# Shaping a nanobody against a ribonuclease 3 domain

Our target is the DRBM domain of ribonuclease 3 from Listeria monocytogenes serotype 4b.

Target sequence: DYKTQLQEIVQRDRDVLIEYDILGETGPAHNKAFDAQVIVNGQVLGKGSGRTKKQAEQSAAQFAINQLTH

Starting nanobody, numbered sequentially along the chain: EVQLLESGGGEVQPGGSLRLSCAASGFTFSLKALSWYRQAPGKQREWVSTIYKSGFALYAESVKGRFTISRDNAKNTLYLQMSSLRAEDTAVYYCARLARGVLFSTRPEDFDVWGQGTLVTVKP

Computed backbone of the complex, before any changes:
């Protein structure tokens, strides 16, 4: 999964902190969407959305991994 | 031959600004992630900032909000705009290229090309 993958990529450095925030939810009760961001050492590395909080966080992690691909 | 060459260092007053440049040659600059490092006298080399090919940038906490890394792919040049400079920013500044296959690192051993450095002195 992308959250575990991001952790392995960035935590080669001992002091790197990874945090996930749920930014909010939108949409009607039967079709909620959650927005999340992932923060690495205080900087937003990715944002994502999903039908659950966990799915939104996974989407944010995937975005972050793609940002680090050079 | 792969080279990185820094310039733009000099002496400034506290609170002042400087722009460093790093001219790259011998590789496809637009496809690489690049970083600035600094080394103060008697200290270990310290990671400052990395910019990825997309333009996404990461900063050390000590410089966040004061320094801006940027790249000009048409000129094969990496920049570091430094503002609100403090005595603790005095150091030799180096640019470096992140090694192939490494997605994220602040450890110097994960960079495969280094410049010779440019000295920045912030007066006490």
């Amino acid at each position: 999964d992308y959250k575990t993958q991001l952790q392995e990529i960035v935590q080669r450095d001992r002091d790197v902190l990874i945090e996930y925030d749920i930014l909010g939810e939108t949409g009607p009760a039967h079709n909620k969407a959650f927005d999340a961001q992932v923060i690495v050492n205080g900087q937003v590395l990715g944002k994502g959305s999903g039908r659950t909080k966990k799915q939104a966080e996974q989407s944010a992690a995937q975005f972050a991994i793609n940002q680090l691909t050079h | 031959e792969v080279q990185l060459l820094e310039s733009g260092g000099g002496e400034v007053q506290p609170g002042g600004s400087l722009r460093l440049s790093c001219a790259a040659s011998g590789f496809t600059f637009s496809l690489k992630a690049l970083s600035w490092y600094r080394q103060a006298p008697g200290k270990q080399r310290e990671w400052v900032s990395t910019i990825y090919k997309s333009g996404f940038a990461l900063y050390a906490e000590s410089v966040k909000g004061r320094f801006t890394i940027s790249r000009d792919n048409a000129k094969n040049t990496l920049y570091l705009q430094m503002s609100s400079l403090r005595a603790e920013d005095t150091a030799v500044y180096y640019c470096a290229r992140l090694a192939r296959g490494v997605l994220f690192s602040t450890r110097p051993e994960d960079f495969d090309v280094w410049g010779q450095g440019t000295l920045v002195t912030v007066k006490p």

Nothing here is measured; every structure and outcome is a prediction.

## 1. Y52F/F56P/R107K

We begin in the binder's CDR2, where Tyr52 rests on target Leu68 and His70, and Phe56 on target Leu45 and Gln67. In CDR3, Arg107 sits near the target's likewise positive Arg12.

This mutant comes out behind the start in the prediction. No reliable pose emerges, so we can only suspect that proline removes useful packing or strains the loop.

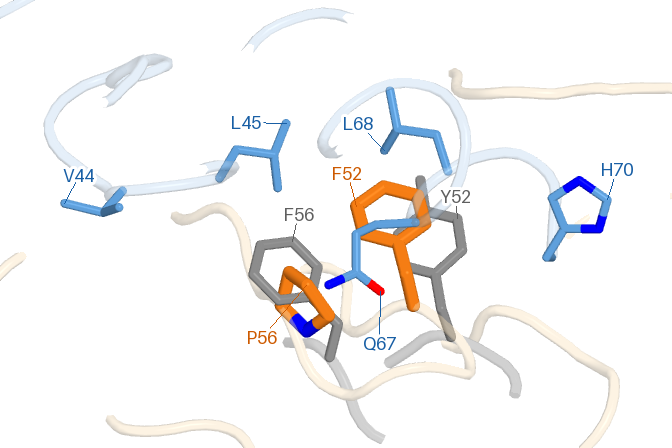
Y52F/F56P beside target Leu45, Gln67, Leu68 and His70, with old side chains gray, new ones orange and target residues blue. Only one of the repeated predictions is pictured each time, with dashes for its possible hydrogen bonds; some don't hold up in repeat predictions, and the text doesn't count them.

## 2. Y52M/F56T

Back on the starting design, the same two rings, which cover target Leu45, Gln67, Leu68 and His70, become methionine and threonine.

The pair is computed to be unfavorable, and the binder's placement is uncertain. Losing both rings may leave the target's leucines poorly covered.

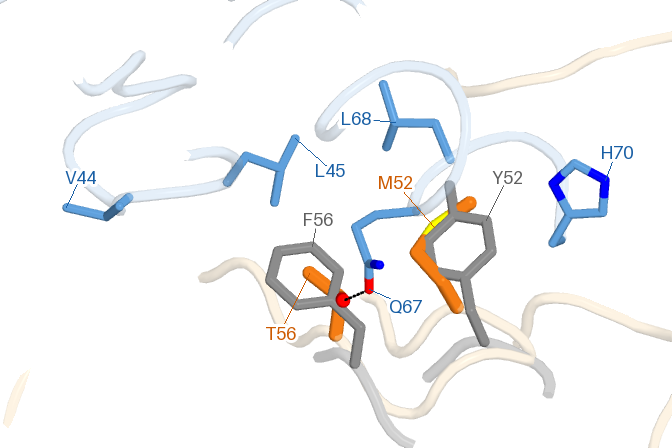
Y52M/F56T near target Leu45, Gln67, Leu68 and His70.

## 3. S105E/R107H

Now consider CDR3, where Ser105 grazes target Asp13 and Arg107 lies close to target Arg12.

The mutant comes out behind in the prediction, without a dependable structure. Histidine should ease repulsion from Arg12, but glutamate may introduce a new repulsion from Asp13.

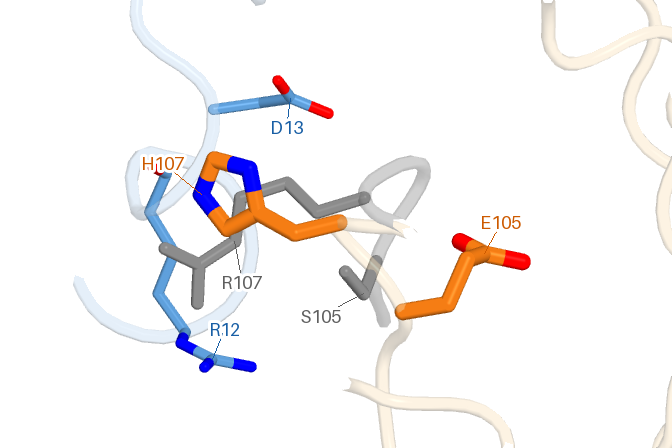
S105E/R107H laid onto the earlier design's pose, beside target Arg12 and Asp13.

## 4. S54D/L98M

Binder Ser54, in CDR2, just brushes target Gln67, while Leu98, in CDR3, leans on target His70.

These substitutions are computed to be unfavorable, so the start remains the running best. Partly burying a charged aspartate could be costly, though we have no trustworthy contacts to check.

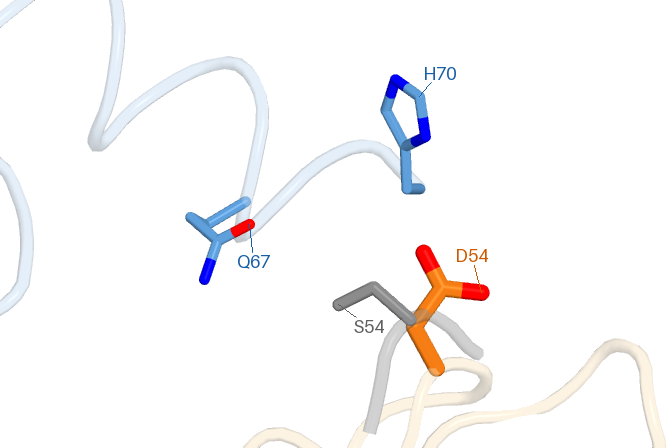
S54D with target Gln67 and His70.

## 5. Y52F/T106R

Binder Tyr52, against target Leu68 and His70, loses its hydroxyl. In CDR3, arginine replaces Thr106, which hydrogen-bonds to target Asp13 through backbone and side chain.

The prediction comes out about level, and we keep neither substitution. Arg106 forms a salt bridge with Asp13 and a hydrogen bond to target Asn41, and binder Ser54 gains hydrogen bonds too. However, binder positions 33, 52, 98 and 102 let go of His70, so gains and losses may cancel.

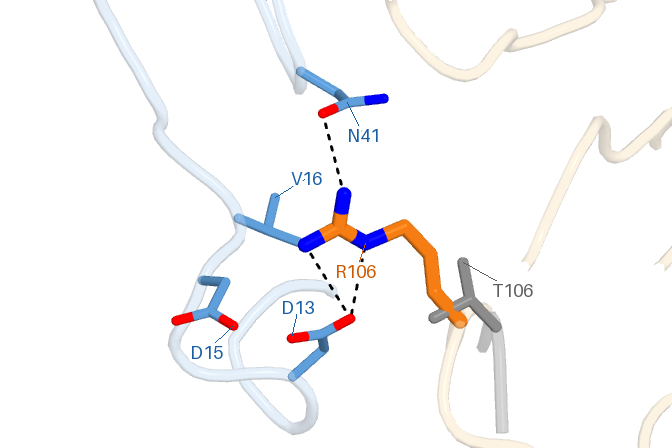
T106R among target Asp13, Asp15, Val16 and Asn41.

## 6. F56L/F104Y

Next come two binder phenylalanines: Phe56, on target Leu45 and Gln67, and Phe104 of CDR3, on target Val10 and Leu68.

This mutant comes out ahead in the prediction and becomes the running best. Tyr104 keeps the old contacts and adds target Val16 and Val40. Leu56 retains only Gln67, while nearby binder Ser54 now hydrogen-bonds to the target backbone at Gln67 and His70, although other packing on His70 is lost. Perhaps tyrosine fills the hydrophobic patch better while the smaller leucine lets CDR2 settle; we cannot divide the credit.

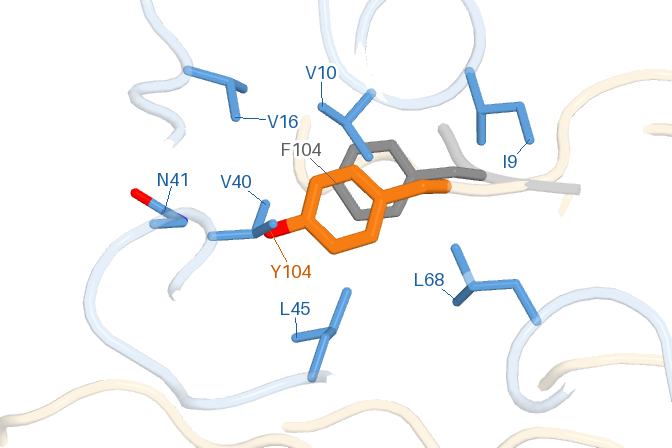
F104Y amid target Val10, Val16, Val40 and Leu68.

## 7. Y52L/Y59R

In CDR2, Tyr52 now lies against target Leu68, and the backbone of Tyr59 hydrogen-bonds to target Gln43.

Replacing both is computed to be strongly unfavorable, and no clear binding mode remains. Arginine could in principle keep a backbone bond, so the rings themselves may matter for packing or loop shape.

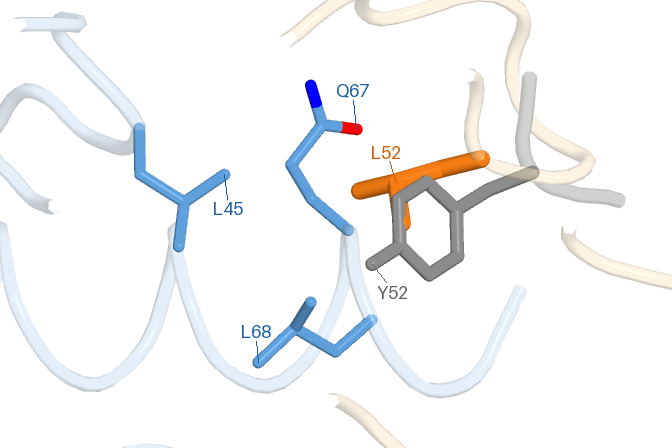
Y52L next to target Leu45, Gln67 and Leu68.

## 8. V102I/L103Y

Along CDR3, Val102 scarcely reaches target Arg12, and Leu103 touches the target's helical residues Ile9 and Thr69.

The mutant is computed to be favorable, and both substitutions carry forward. Ile102 now packs against Arg12, and Tyr103 keeps leucine's partners. The larger side chains plausibly bury more surface; remember that arginine offers a nonpolar stem as well as a charge.

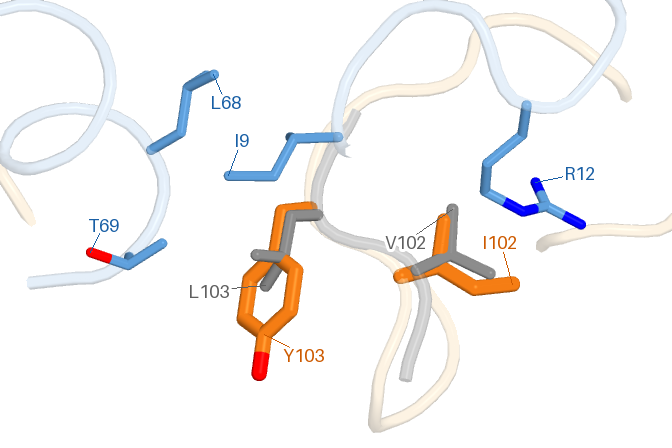
V102I/L103Y with target Ile9, Arg12, Leu68 and Thr69.

## 9. L56Q/I102Q/R107N

Here amides replace binder Leu56, Ile102 and Arg107, which touch target Gln67, Arg12 and Asp13, respectively.

In the prediction, this mutant comes out far behind the running best. Its pose is unresolved, but amides are costly to pull out of water and may be poor replacements for the two hydrophobic side chains.

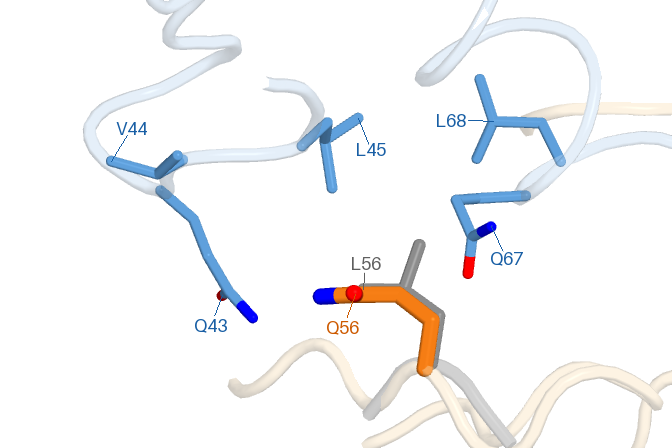
L56Q near target Gln43, Leu45, Gln67 and Leu68.

## 10. K53S/L58N

Returning to CDR2, we find Lys53 against target His70, and Leu58 across Gln43 and Leu45 on a target strand.

The pair is computed to be very unfavorable. Yet Ser53 gains a hydrogen bond to the His70 backbone, and its neighbors add contacts. Asn58 keeps Gln43 but loses Leu45, which binder Leu56 picks up. Reduced nonpolar burial may contribute, but the contacts do not explain so large a drop.

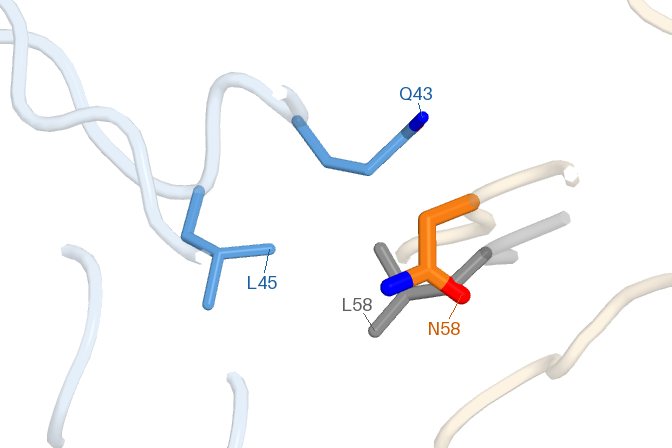
L58N beside target Gln43 and Leu45.

## 11. L31G/K53P

Binder Leu31, in CDR1, makes no lasting contact with the target, while Lys53 still rests on target His70.

This mutant comes out ahead in the prediction, giving us a new running best. Gly31 stays off the target, Pro53 keeps His70, and binder Tyr103 gains target Leu68. Proline may steady CDR2 in a suitable shape, though glycine could also help indirectly.

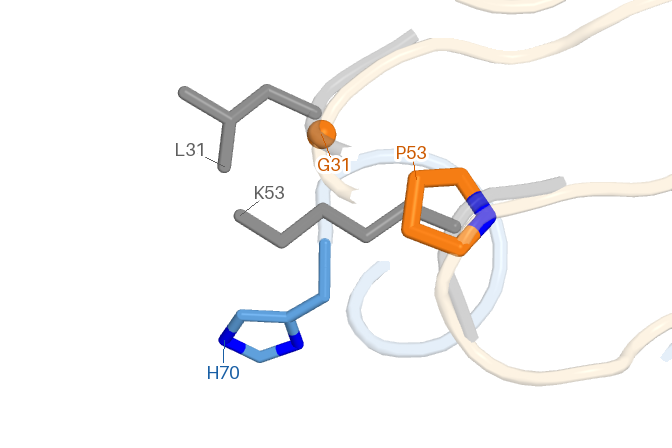
L31G/K53P with target His70.

## 12. L56F/Y104F

Now the original phenylalanines return, replacing binder Leu56, on target Gln67, and Tyr104, on target Val10, Val16, Val40 and Leu68.

The reversal comes out far behind in the prediction. Both rings reach target Leu45, and Phe104 gains a backbone hydrogen bond to target Arg14. But Phe104 loses Val16, and binder Ser54 loses its packing and hydrogen bond with Gln67. Those losses seem to outweigh the gains.

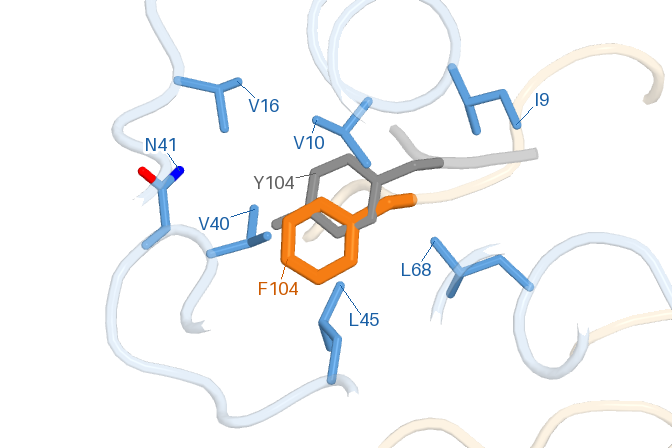
Y104F among target Val10, Val16, Val40, Leu45 and Leu68.

## 13. K32Y/T106M/D110S

At this stage, neither Lys32 in CDR1 nor Thr106 in CDR3 touches the target consistently. Binder Asp110 makes a salt bridge with target Arg12.

The combination is computed to be favorable, and all three substitutions join the running best. The salt bridge disappears, and Tyr32 and Ser110 make no steady contact. Meanwhile, binder Ser105 and the Met106 backbone both hydrogen-bond to target Asp13, suggesting that CDR3 sits better there. Which substitution is responsible remains open.

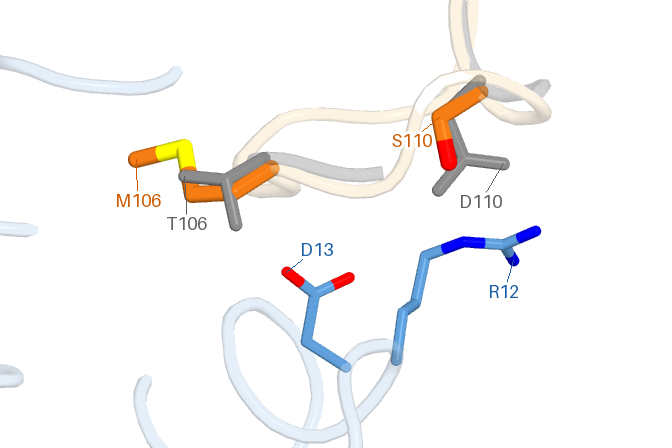
T106M/D110S near target Arg12 and Asp13.

## 14. L56F/I102F

Phenylalanine replaces both binder Leu56, on target Gln67, and Ile102, which now only skims target Arg12.

This mutant is computed to be strongly unfavorable. Phe56 adds target Leu45 and Phe102 packs against Arg12, yet binder Ser54 again loses its hold on Gln67. Having seen this twice, we may infer that a ring at 56 disturbs Ser54, although neither mutant tests it alone.

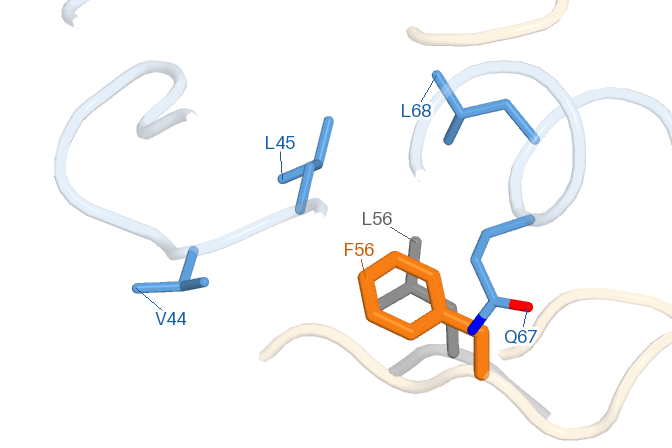
L56F beside target Val44, Leu45, Gln67 and Leu68.

## 15. Y52K/M106L

Binder Tyr52 covers target Leu68, and Met106 bonds to target Asp13 through its backbone.

With both replaced, the design comes out far behind in the prediction and cannot be placed reliably. Leucine offers the same backbone groups, so the likelier problem is a charged lysine against hydrophobic Leu68.

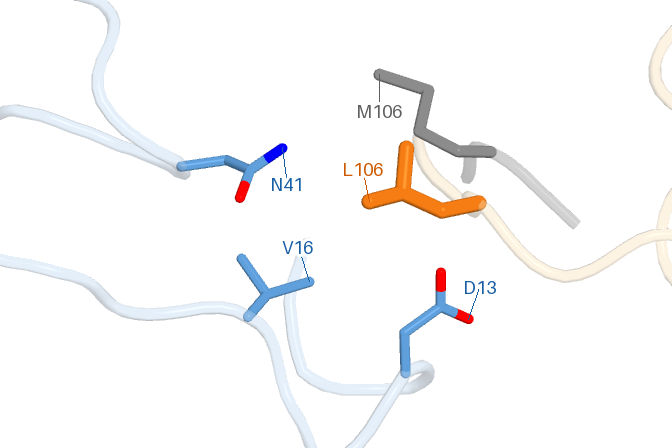
M106L with target Asp13, Val16 and Asn41.

## 16. I102G/Y103H

In CDR3, Ile102 lightly touches target Arg12, while Tyr103 lies on target Leu68 and Thr69.

These substitutions are computed to be very unfavorable. The binder adopts a different pose, with backbone hydrogen bonds from Gly102 to target Asp13 and from His103 to Arg12. Added flexibility and lost hydrophobic bulk probably unseat the loop.

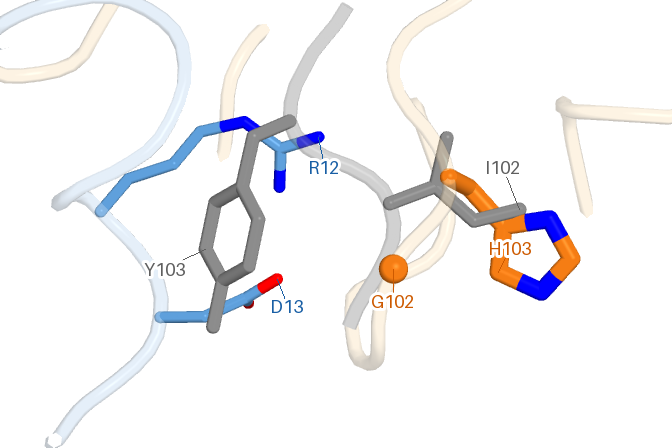
I102G/Y103H beside target Arg12 and Asp13, with the old binder laid onto the new pose.

## 17. S54Y/A57Q

In CDR2, Ser54 nestles against target Gln67 and hydrogen-bonds to the backbone there and at His70. Binder Ala57 hardly meets target Gln43.

The mutant comes out behind in the prediction. Tyr54 rests on His70 but loses both hydrogen bonds, and Gln57 finds no stable partner. The ring is probably too bulky for serine's close approach.

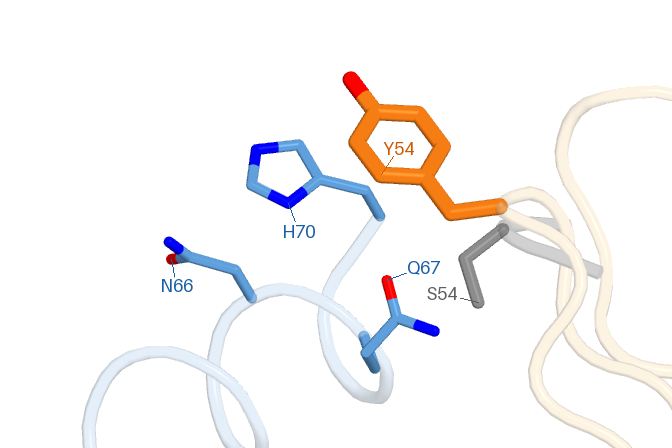
S54Y near target Asn66, Gln67 and His70.

## What this target wants from a binder

The overall best is mutant 13, carrying L31G/K32Y/K53P/F56L/V102I/L103Y/F104Y/T106M/D110S. It comes out far ahead of the start in the prediction, with a confidently modelled interface.

Final sequence: EVQLLESGGGEVQPGGSLRLSCAASGFTFSGYALSWYRQAPGKQREWVSTIYPSGLALYAESVKGRFTISRDNAKNTLYLQMSSLRAEDTAVYYCARLARGIYYSMRPESFDVWGQGTLVTVKP

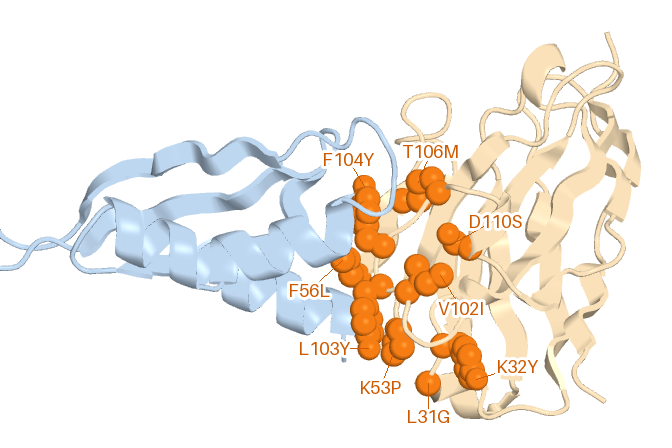
The final complex, with the target pale blue, the binder pale orange and side chains that differ from the start as orange spheres.

In CDR3, the predictions favor tyrosine at 104, over target Val10, Val16, Val40, Leu45 and Leu68, and at 103, on target Leu68 and Thr69, with isoleucine alongside at 102. Binder Ser105, the Met106 backbone and Arg107 gather around target Asp13, while the salt bridge to target Arg12 appears dispensable.

In CDR2, they favor an aromatic ring at 52 against target Leu68, proline at 53 against target His70, and a small serine at 54 bonding to the target backbone. Leucines suit 56 and 58, facing target Gln67 and Gln43; binder Tyr59 and framework Lys64 also hold Gln43.

Because the substitutions come in groups, these preferences are inferences. With that caution, the predictions favor avoiding bulky rings at 54 and 56, nonaromatic residues at 52, polar replacements for the leucines at 56 and 58, and loss of hydrophobic bulk at 102 and 103.